Design review of a nanobody against a Pseudobdellovibrionaceae outer membrane protein

The target was an outer membrane protein from Pseudobdellovibrionaceae, possibly a single domain of it: MKSFIALMVLFSSLVTFADSDRHLIMVNGSAEKTVEPNMVIVRIESWAKASTAKKAQDQQATQYTQFKNSLDRYKIKKEDVKTEGYSVNPEYTYDQKTQTNRITGYRVSHNVSVIYRKTDDVGQFLDAVVVSKNESSGIGIQSVAWDYDKKAEVESSALGDAVKNARSKAEELAKAAGVKIKAVHKIQHTSYAPPTPQPMFEKAMMMRAASDSAVSTELSSGQIKVRVDVQMEFEI

The starting nanobody, numbered sequentially rather than by an antibody scheme, was: EVKLVESGGGLVQPGGSLRLSCAASGSISRLLLMGWYRQTPGKQRDLVADILSDGSTNYGDSVKGRFTISRDNTKNTVYLQMNSLKPEDTAVYYCYGRLRISLDYWGQGTQVTVSS

Computed backbone of the complex, before any changes:
Amino acid sequence: MKSFIALMVLFSSLVTFADSDRHLIMVNGSAEKTVEPNMVIVRIESWAKASTAKKAQDQQATQYTQFKNSLDRYKIKKEDVKTEGYSVNPEYTYDQKTQTNRITGYRVSHNVSVIYRKTDDVGQFLDAVVVSKNESSGIGIQSVAWDYDKKAEVESSALGDAVKNARSKAEELAKAAGVKIKAVHKIQHTSYAPPTPQPMFEKAMMMRAASDSAVSTELSSGQIKVRVDVQMEFEI
Amino acid sequence: EVKLVESGGGLVQPGGSLRLSCAASGSISRLLLMGWYRQTPGKQRDLVADILSDGSTNYGDSVKGRFTISRDNTKNTVYLQMNSLKPEDTAVYYCYGRLRISLDYWGQGTQVTVSS
Repeated sequence: MKSFIALMVLFSSLVTFADSDRHLIMVNGSAEKTVEPNMVIVRIESWAKASTAKKAQDQQATQYTQFKNSLDRYKIKKEDVKTEGYSVNPEYTYDQKTQTNRITGYRVSHNVSVIYRKTDDVGQFLDAVVVSKNESSGIGIQSVAWDYDKKAEVESSALGDAVKNARSKAEELAKAAGVKIKAVHKIQHTSYAPPTPQPMFEKAMMMRAASDSAVSTELSSGQIKVRVDVQMEFEI
Repeated sequence: EVKLVESGGGLVQPGGSLRLSCAASGSISRLLLMGWYRQTPGKQRDLVADILSDGSTNYGDSVKGRFTISRDNTKNTVYLQMNSLKPEDTAVYYCYGRLRISLDYWGQGTQVTVSS
């Protein structure tokens, strides 16, 4: 049985008519800037363990004071040293006989960031300030990350270039189509802040630990890239 | 292998002075950091003073102004001049050296006793 009801629905024309008075060239523009890192963010943990929370806190406080004093030799500014976390936690072991967890001591953890601005000698800096004294307290390196202190200014510079890139594309399209650009209709932008470069040779540093050579800890950076994308609409 | 040899400990009256020395041997490059720690019975080792190869110093709070650390980089030797000694300075004093992270060296210790 053939029953054909052909209903021509002109619904798509309604949406087209709403925007038909504007003719647009829509393009994406981009720019990328590369900078050399000018600072290193060193994150460390100053920790201590003891049988009581007070003993662990006192030991960690003493160690932290010595660490801060060691920074003075490098003229680290007070504002470049920040606490990122502090905790005092009980430590447990499972007691098989009682089938319970038993407190065996306390661990203090003090997480600190240090901004070091002499990027060429950061390995020697770490060698001098990261000193483990014993099994119950120490300084541990959590991360070493290169950074640039004026990323916002670099991003701002890249915005202008991204707009110029988009305009150049729109002018080429307009020329090929035999039309002229009248005005900018819309600008929309997105910025990317890529991850900071990581140390390239942290494993090599550990493999060199058994050498009696005078070679200091050696770390190097990659470059930092800042990318900006814009989406622009031009009236024709 | 690096070996640290201390000398200069002993018995002294309160207000007296001692000079400790420590030589590093073992045909190695210049140590980045050399210094002194001290330990009393039942306590952990505490920093007394240390000195970088560039001559910059760091002192424990209880010895600032009374003790002076120095080094001779050509001899790989560190010195501790201890003035105005107090009974609470009584401890075993350990020489410490660091080449780099994970390469730390300790001396055997020398006794310093301050009593009348």

All structures were predicted, and every outcome came from comparing computed interface scores, not from measurement.

Round 1 combined Tyr59Ser in CDR2 with Tyr96Met in CDR3 and scored far below the starting design, which remained the template, the best design so far. The two tyrosines had only grazed target Asn69 and Val131, respectively, yet the variant could not be placed reliably on the target. Such light contacts did not explain the loss.

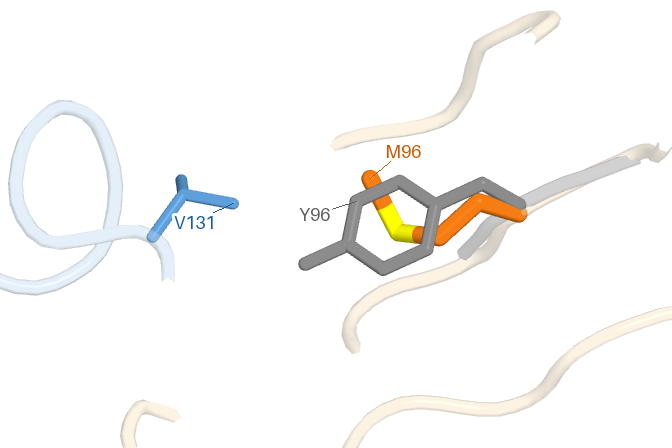
Tyr96Met is overlaid on the template's pose near target Val131, with the old side chain gray, the new one orange and the target blue. In every panel, a dashed line is a polar contact in that particular model; the text goes by what most predictions agree on, which may be fewer bonds.

In round 2, Arg100Tyr in CDR3 was predicted to be very harmful. The arginine had hydrogen-bonded to the backbone of target Arg208 and Ser211, and no dependable binding mode emerged with tyrosine. A rigid ring probably could not replace a long, charged side chain with several hydrogen-bond donors.

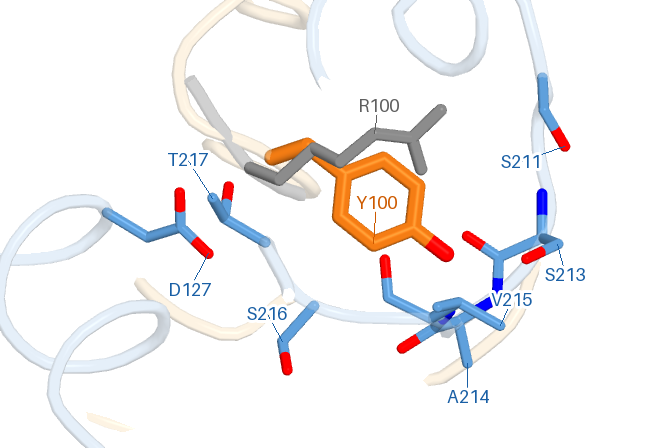
Arg100Tyr is overlaid on the template's pose, with target Asp127, Ser211 and Ser213 to Thr217.

Round 3 made Leu52Gly in CDR2, and predicted affinity fell sharply. The leucine had rested against target Arg73 and Tyr74, on a helix. Glycine left no side chain to cover that surface, a plausible reason why the modelled complex became uncertain.

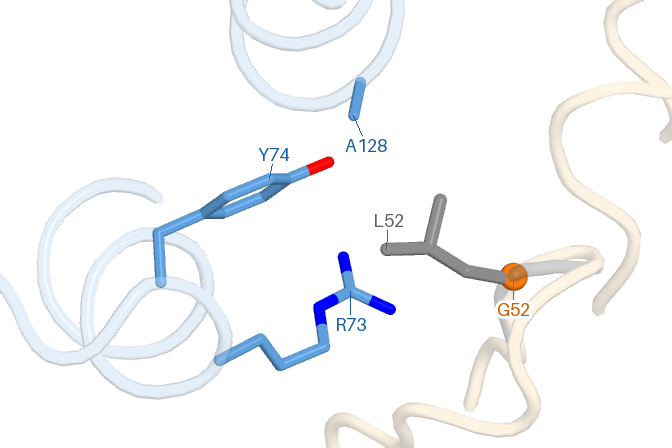
Leu52Gly is superimposed on the template's pose beside target Arg73, Tyr74 and Ala128.

Ile101His in CDR3, tried in round 4, was far inferior by the score. The isoleucine had packed against target Leu126 and Asp127 while its backbone hydrogen-bonded to the latter. The variant had no trustworthy placement, suggesting that a flat, polar ring suited this helix less than a branched hydrocarbon did.

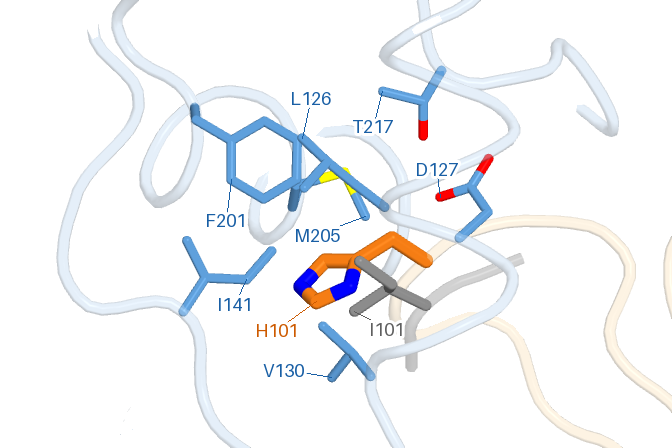
Ile101His is shown with target residues including Leu126, Asp127, Val130 and Ile141.

Round 5 introduced Ser56Ile in CDR2, which was expected to reduce affinity greatly. The serine had sat against target Arg73. A bulkier side chain may have crowded the arginine, although the prediction was too uncertain to show new contacts.

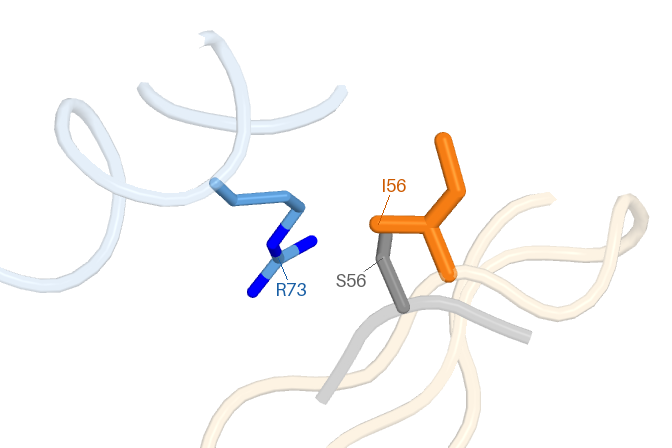
Ser56Ile is shown beside target Arg73.

Round 6 paired Leu32Val in CDR1 with Tyr96Glu in CDR3, and predicted affinity dropped steeply. Leu32 had lain against target Asp127 and Ala128, while Tyr96 had brushed target Val131. No reliable complex resulted. Valine's shorter reach or the new negative charge could each have been responsible.

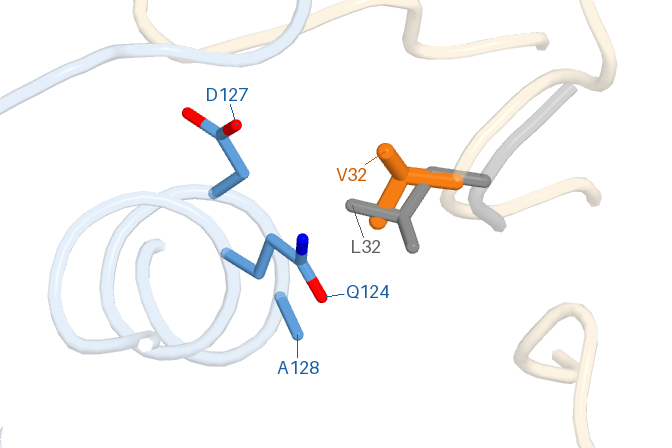
Leu32Val is shown with target Gln124, Asp127 and Ala128.

In round 7, Leu32Ile in CDR1 and Arg98Lys in CDR3 together scored below the template. Ile32 only skimmed target Gln124 and Asp127, where leucine had packed against Asp127 and Ala128. Lys98 kept the arginine's hydrogen bonds to the backbone of target Asp127 and Val130 but lost its packing against Val131. Elsewhere, binder Asn58 gained contact with target Ser70, while binder Gln44 and Arg100 lost hydrogen bonds to target Ser136 and Ser211, respectively. Side-chain shape seemed to matter even with charge and hydrophobicity conserved.

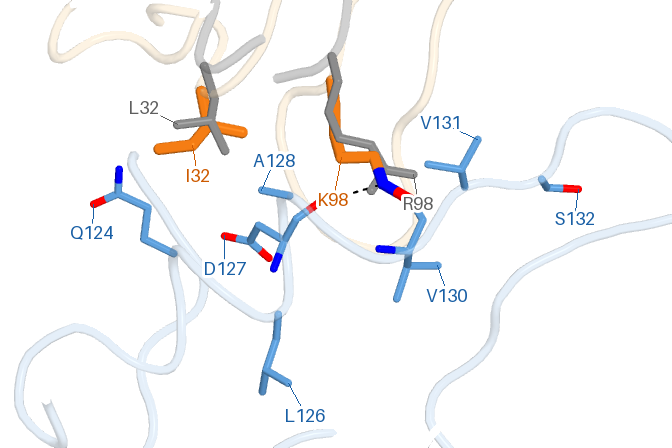
Arg98Lys and Leu32Ile appear with target residues including Gln124, Asp127, Ala128, Val130 and Val131.

Round 8 tested Arg100Glu in CDR3, which was predicted to be strongly harmful. Glutamate could not donate the hydrogen bonds that arginine had made to the backbone of target Arg208 and Ser211, and it reversed the charge. Either change might explain why the nanobody found no convincing position.

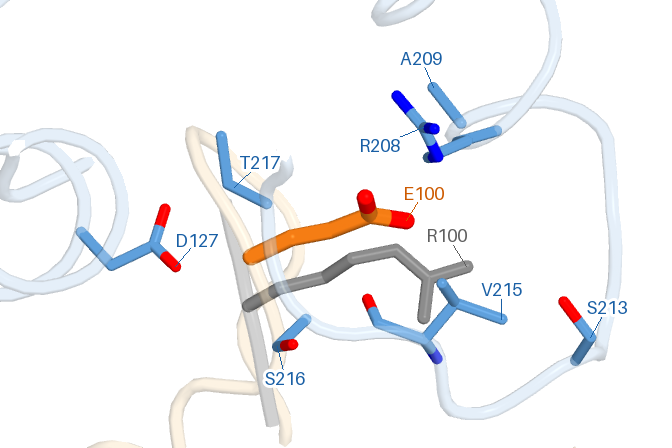
Arg100Glu appears with target residues including Asp127, Arg208, Ala209 and Ser216.

Round 9 combined Ser27Arg in CDR1 with Asp50Leu in CDR2, and predicted affinity rose. Ser27 had made no consistent contact, whereas Arg27 lightly touched target Ser211 and Asp212. Position 50 traded a salt bridge with target Arg73 for packing against target Val131. In the framework, Tyr37 exchanged its contact with target Lys133 for a hydrogen bond to the Ser132 backbone, and Gln44 added packing against target Asn134 and a hydrogen bond to the Glu135 backbone. Binder Arg100 lost its bond to target Ser211.

The nonpolar pairing of leucine and valine may have helped seat this target loop against the framework, but neither substitution was tested alone. Both were carried forward in the new template.

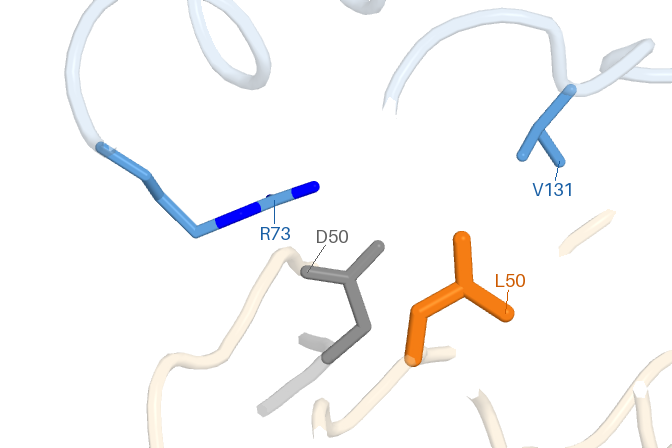
Asp50Leu is shown with target Arg73 and Val131.

Round 10 changed CDR3 with Leu99Gly and Ile101Tyr, scoring far below the new template. There, Leu99 had contacted target Ala214, and Ile101 had nestled against target Leu126, Asp127 and Val130. The variant's placement was unreliable. As in round 4, a ring at position 101 may have fitted poorly, though glycine could also have loosened the loop.

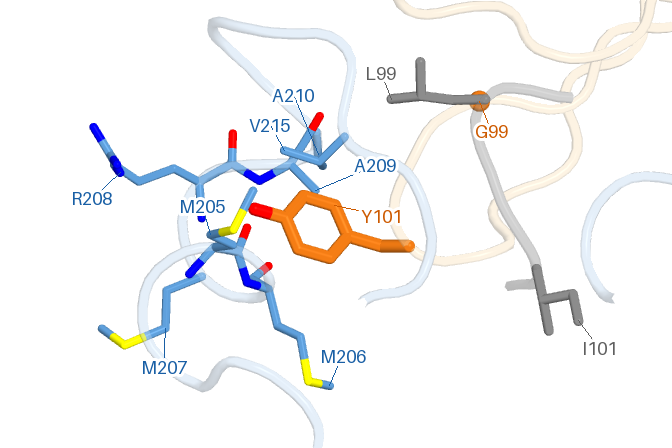
Ile101Tyr and Leu99Gly are overlaid on the template's pose, with target Met205 to Ala210 and Val215.

Leu50Lys and Asn58Thr, both in CDR2, made up round 11 and were expected to reduce affinity markedly. Leu50 had packed against target Val131, while Asn58 had made glancing contacts with target Gln66, Asn69, Ser70 and Arg73. No credible binding mode remained. A positive charge beside the valine and near Arg73 was a plausible cause, but could not be separated from the threonine's effect.

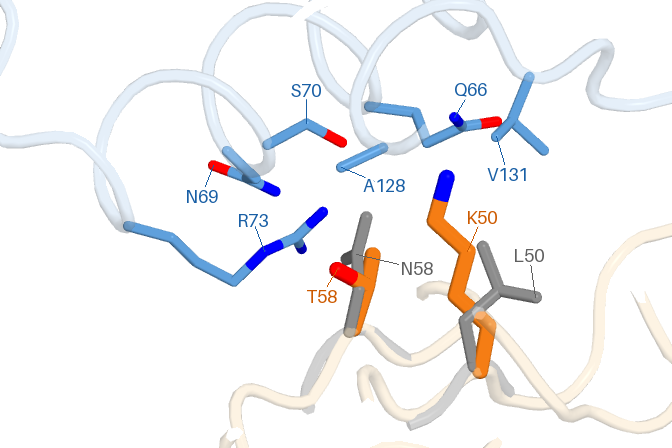
Asn58Thr and Leu50Lys are superimposed on the template's pose, with target residues including Gln66, Arg73 and Val131.

Round 12 joined Leu32Glu in CDR1 to Leu103Tyr in CDR3 and was much inferior by the score. Leu103 had no persistent contact in this template, whereas Leu32 had covered target Asp127 and Ala128. Glutamate may have been repelled by that aspartate, although the variant's structure was too uncertain to confirm this.

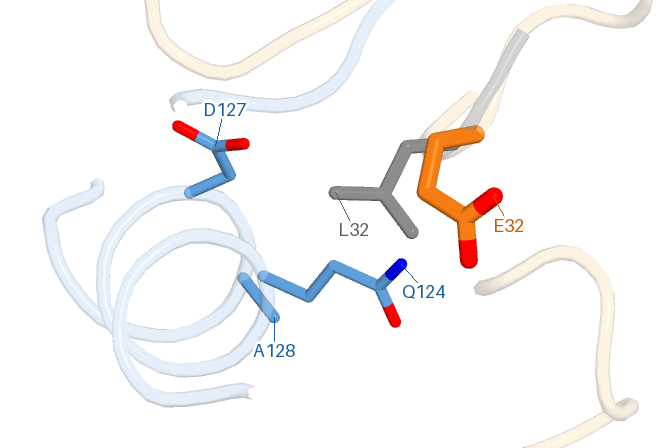
Leu32Glu is overlaid on the template's pose beside target Gln124, Asp127 and Ala128.

With Arg27His and Ser29Tyr in CDR1, round 13 brought a large fall in predicted affinity. Arg27 had just reached target Ser211 and Asp212, and Ser29 had brushed target Asp212 and Ser213. The variant did not settle clearly on the target. Weaker attraction to the aspartate might have contributed, but these faint contacts hardly accounted for so large a drop.

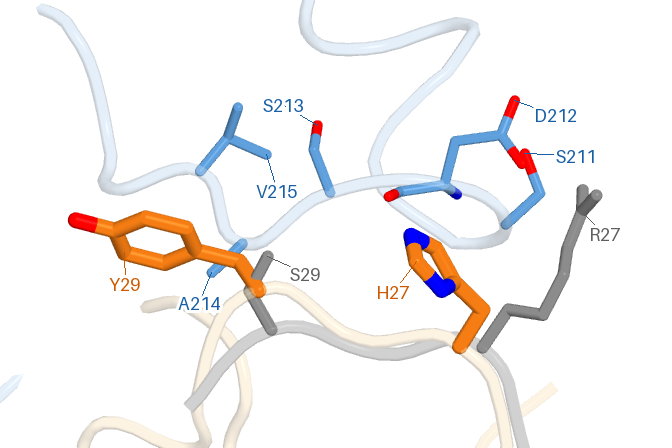
Ser29Tyr and Arg27His are superimposed on the template's pose, with target Ser211 to Val215.

In round 14, Ser56Glu in CDR2 was predicted to be very harmful. The serine had still been lying against target Arg73, yet offering an opposite charge produced no dependable complex. Together with Ser56Ile, this suggested that the position had little room for a larger side chain.

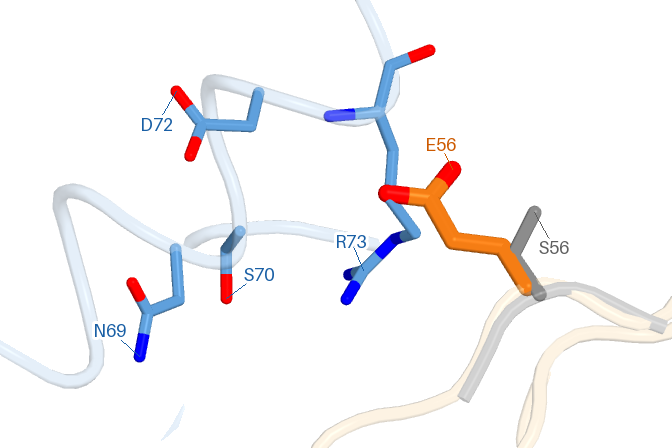
Ser56Glu is overlaid on the template's pose near target Asn69, Ser70, Asp72 and Arg73.

Round 15 combined Leu50Phe in CDR2 with Arg100Gln in CDR3 and scored far below the template. Leu50 had met target Val131, and Arg100 had by then been resting against target Val215 and Ser216. New contacts could not be assigned with confidence. Phenylalanine may have been too bulky, while glutamine, like tyrosine and glutamate before it, removed the positive charge at position 100.

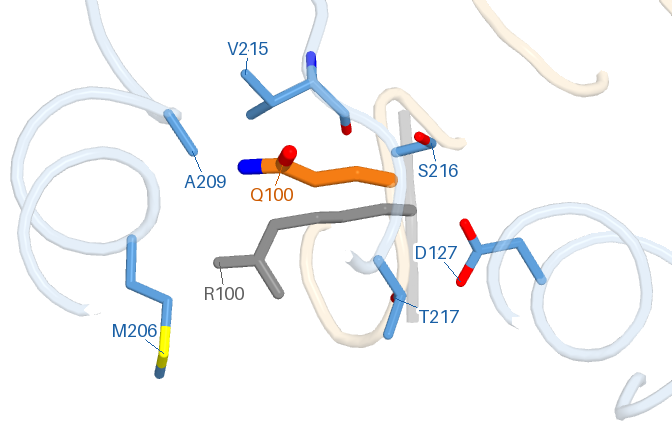
Arg100Gln is superimposed on the template's pose, with target residues including Asp127, Val215 and Ser216.

Round 16 made Tyr59Trp in CDR2, which was expected to enhance affinity and was kept. Neither ring made steady contact with the target. Elsewhere, framework Asp46 gained packing against target Lys133 and a hydrogen bond to target Asn134. The benefit was presumably indirect, since contacts at position 59 did not explain it.

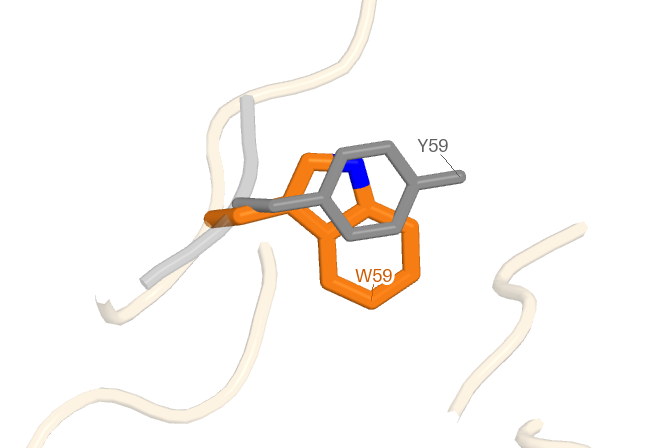
Tyr59Trp is shown with no target residue close enough to draw.

The best design carried Ser27Arg, Asp50Leu and Tyr59Trp, scored far above the start and had a confidently predicted interface: EVKLVESGGGLVQPGGSLRLSCAASGRISRLLLMGWYRQTPGKQRDLVALILSDGSTNWGDSVKGRFTISRDNTKNTVYLQMNSLKPEDTAVYYCYGRLRISLDYWGQGTQVTVSS

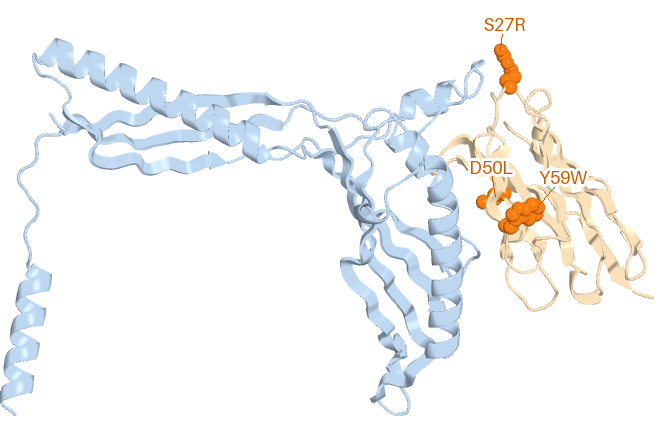
The whole final complex shows the target in pale blue, the binder in pale orange and the side chains changed from the start as orange spheres.

The predictions favored a binder that held the target's Leu126 to Val131 stretch with aliphatic side chains and backbone hydrogen bonds. Binder Leu32, Leu50 and Ile101 supplied the packing, and Arg98 bonded to the backbone of target Asp127 and Val130. The adjoining target loop, Ser132 to Ser136, suited mainly polar framework partners: Tyr37, Gln44, Asp46 with its salt bridge to target Lys133, and the backbone of Leu47. Around target Arg73, the preferred binder residues were hydrophobic Leu52, small Ser56 and salt-bridging Asp54, while Asn58 bonded to the backbone of target Gln66. Arginine was favored at binder position 100, against target Ser216, and tryptophan at 59 despite its lack of steady contact.

On the evidence of single substitutions, the predictions argued against removing the side chain at binder position 52, enlarging Ser56, replacing Arg100 or putting histidine at 101. Paired substitutions argued less firmly for keeping Arg27 and Leu50 together, preserving Leu32, Tyr96 and Arg98, and avoiding charge at 32 or 50 and aromatic bulk at 50 or 101.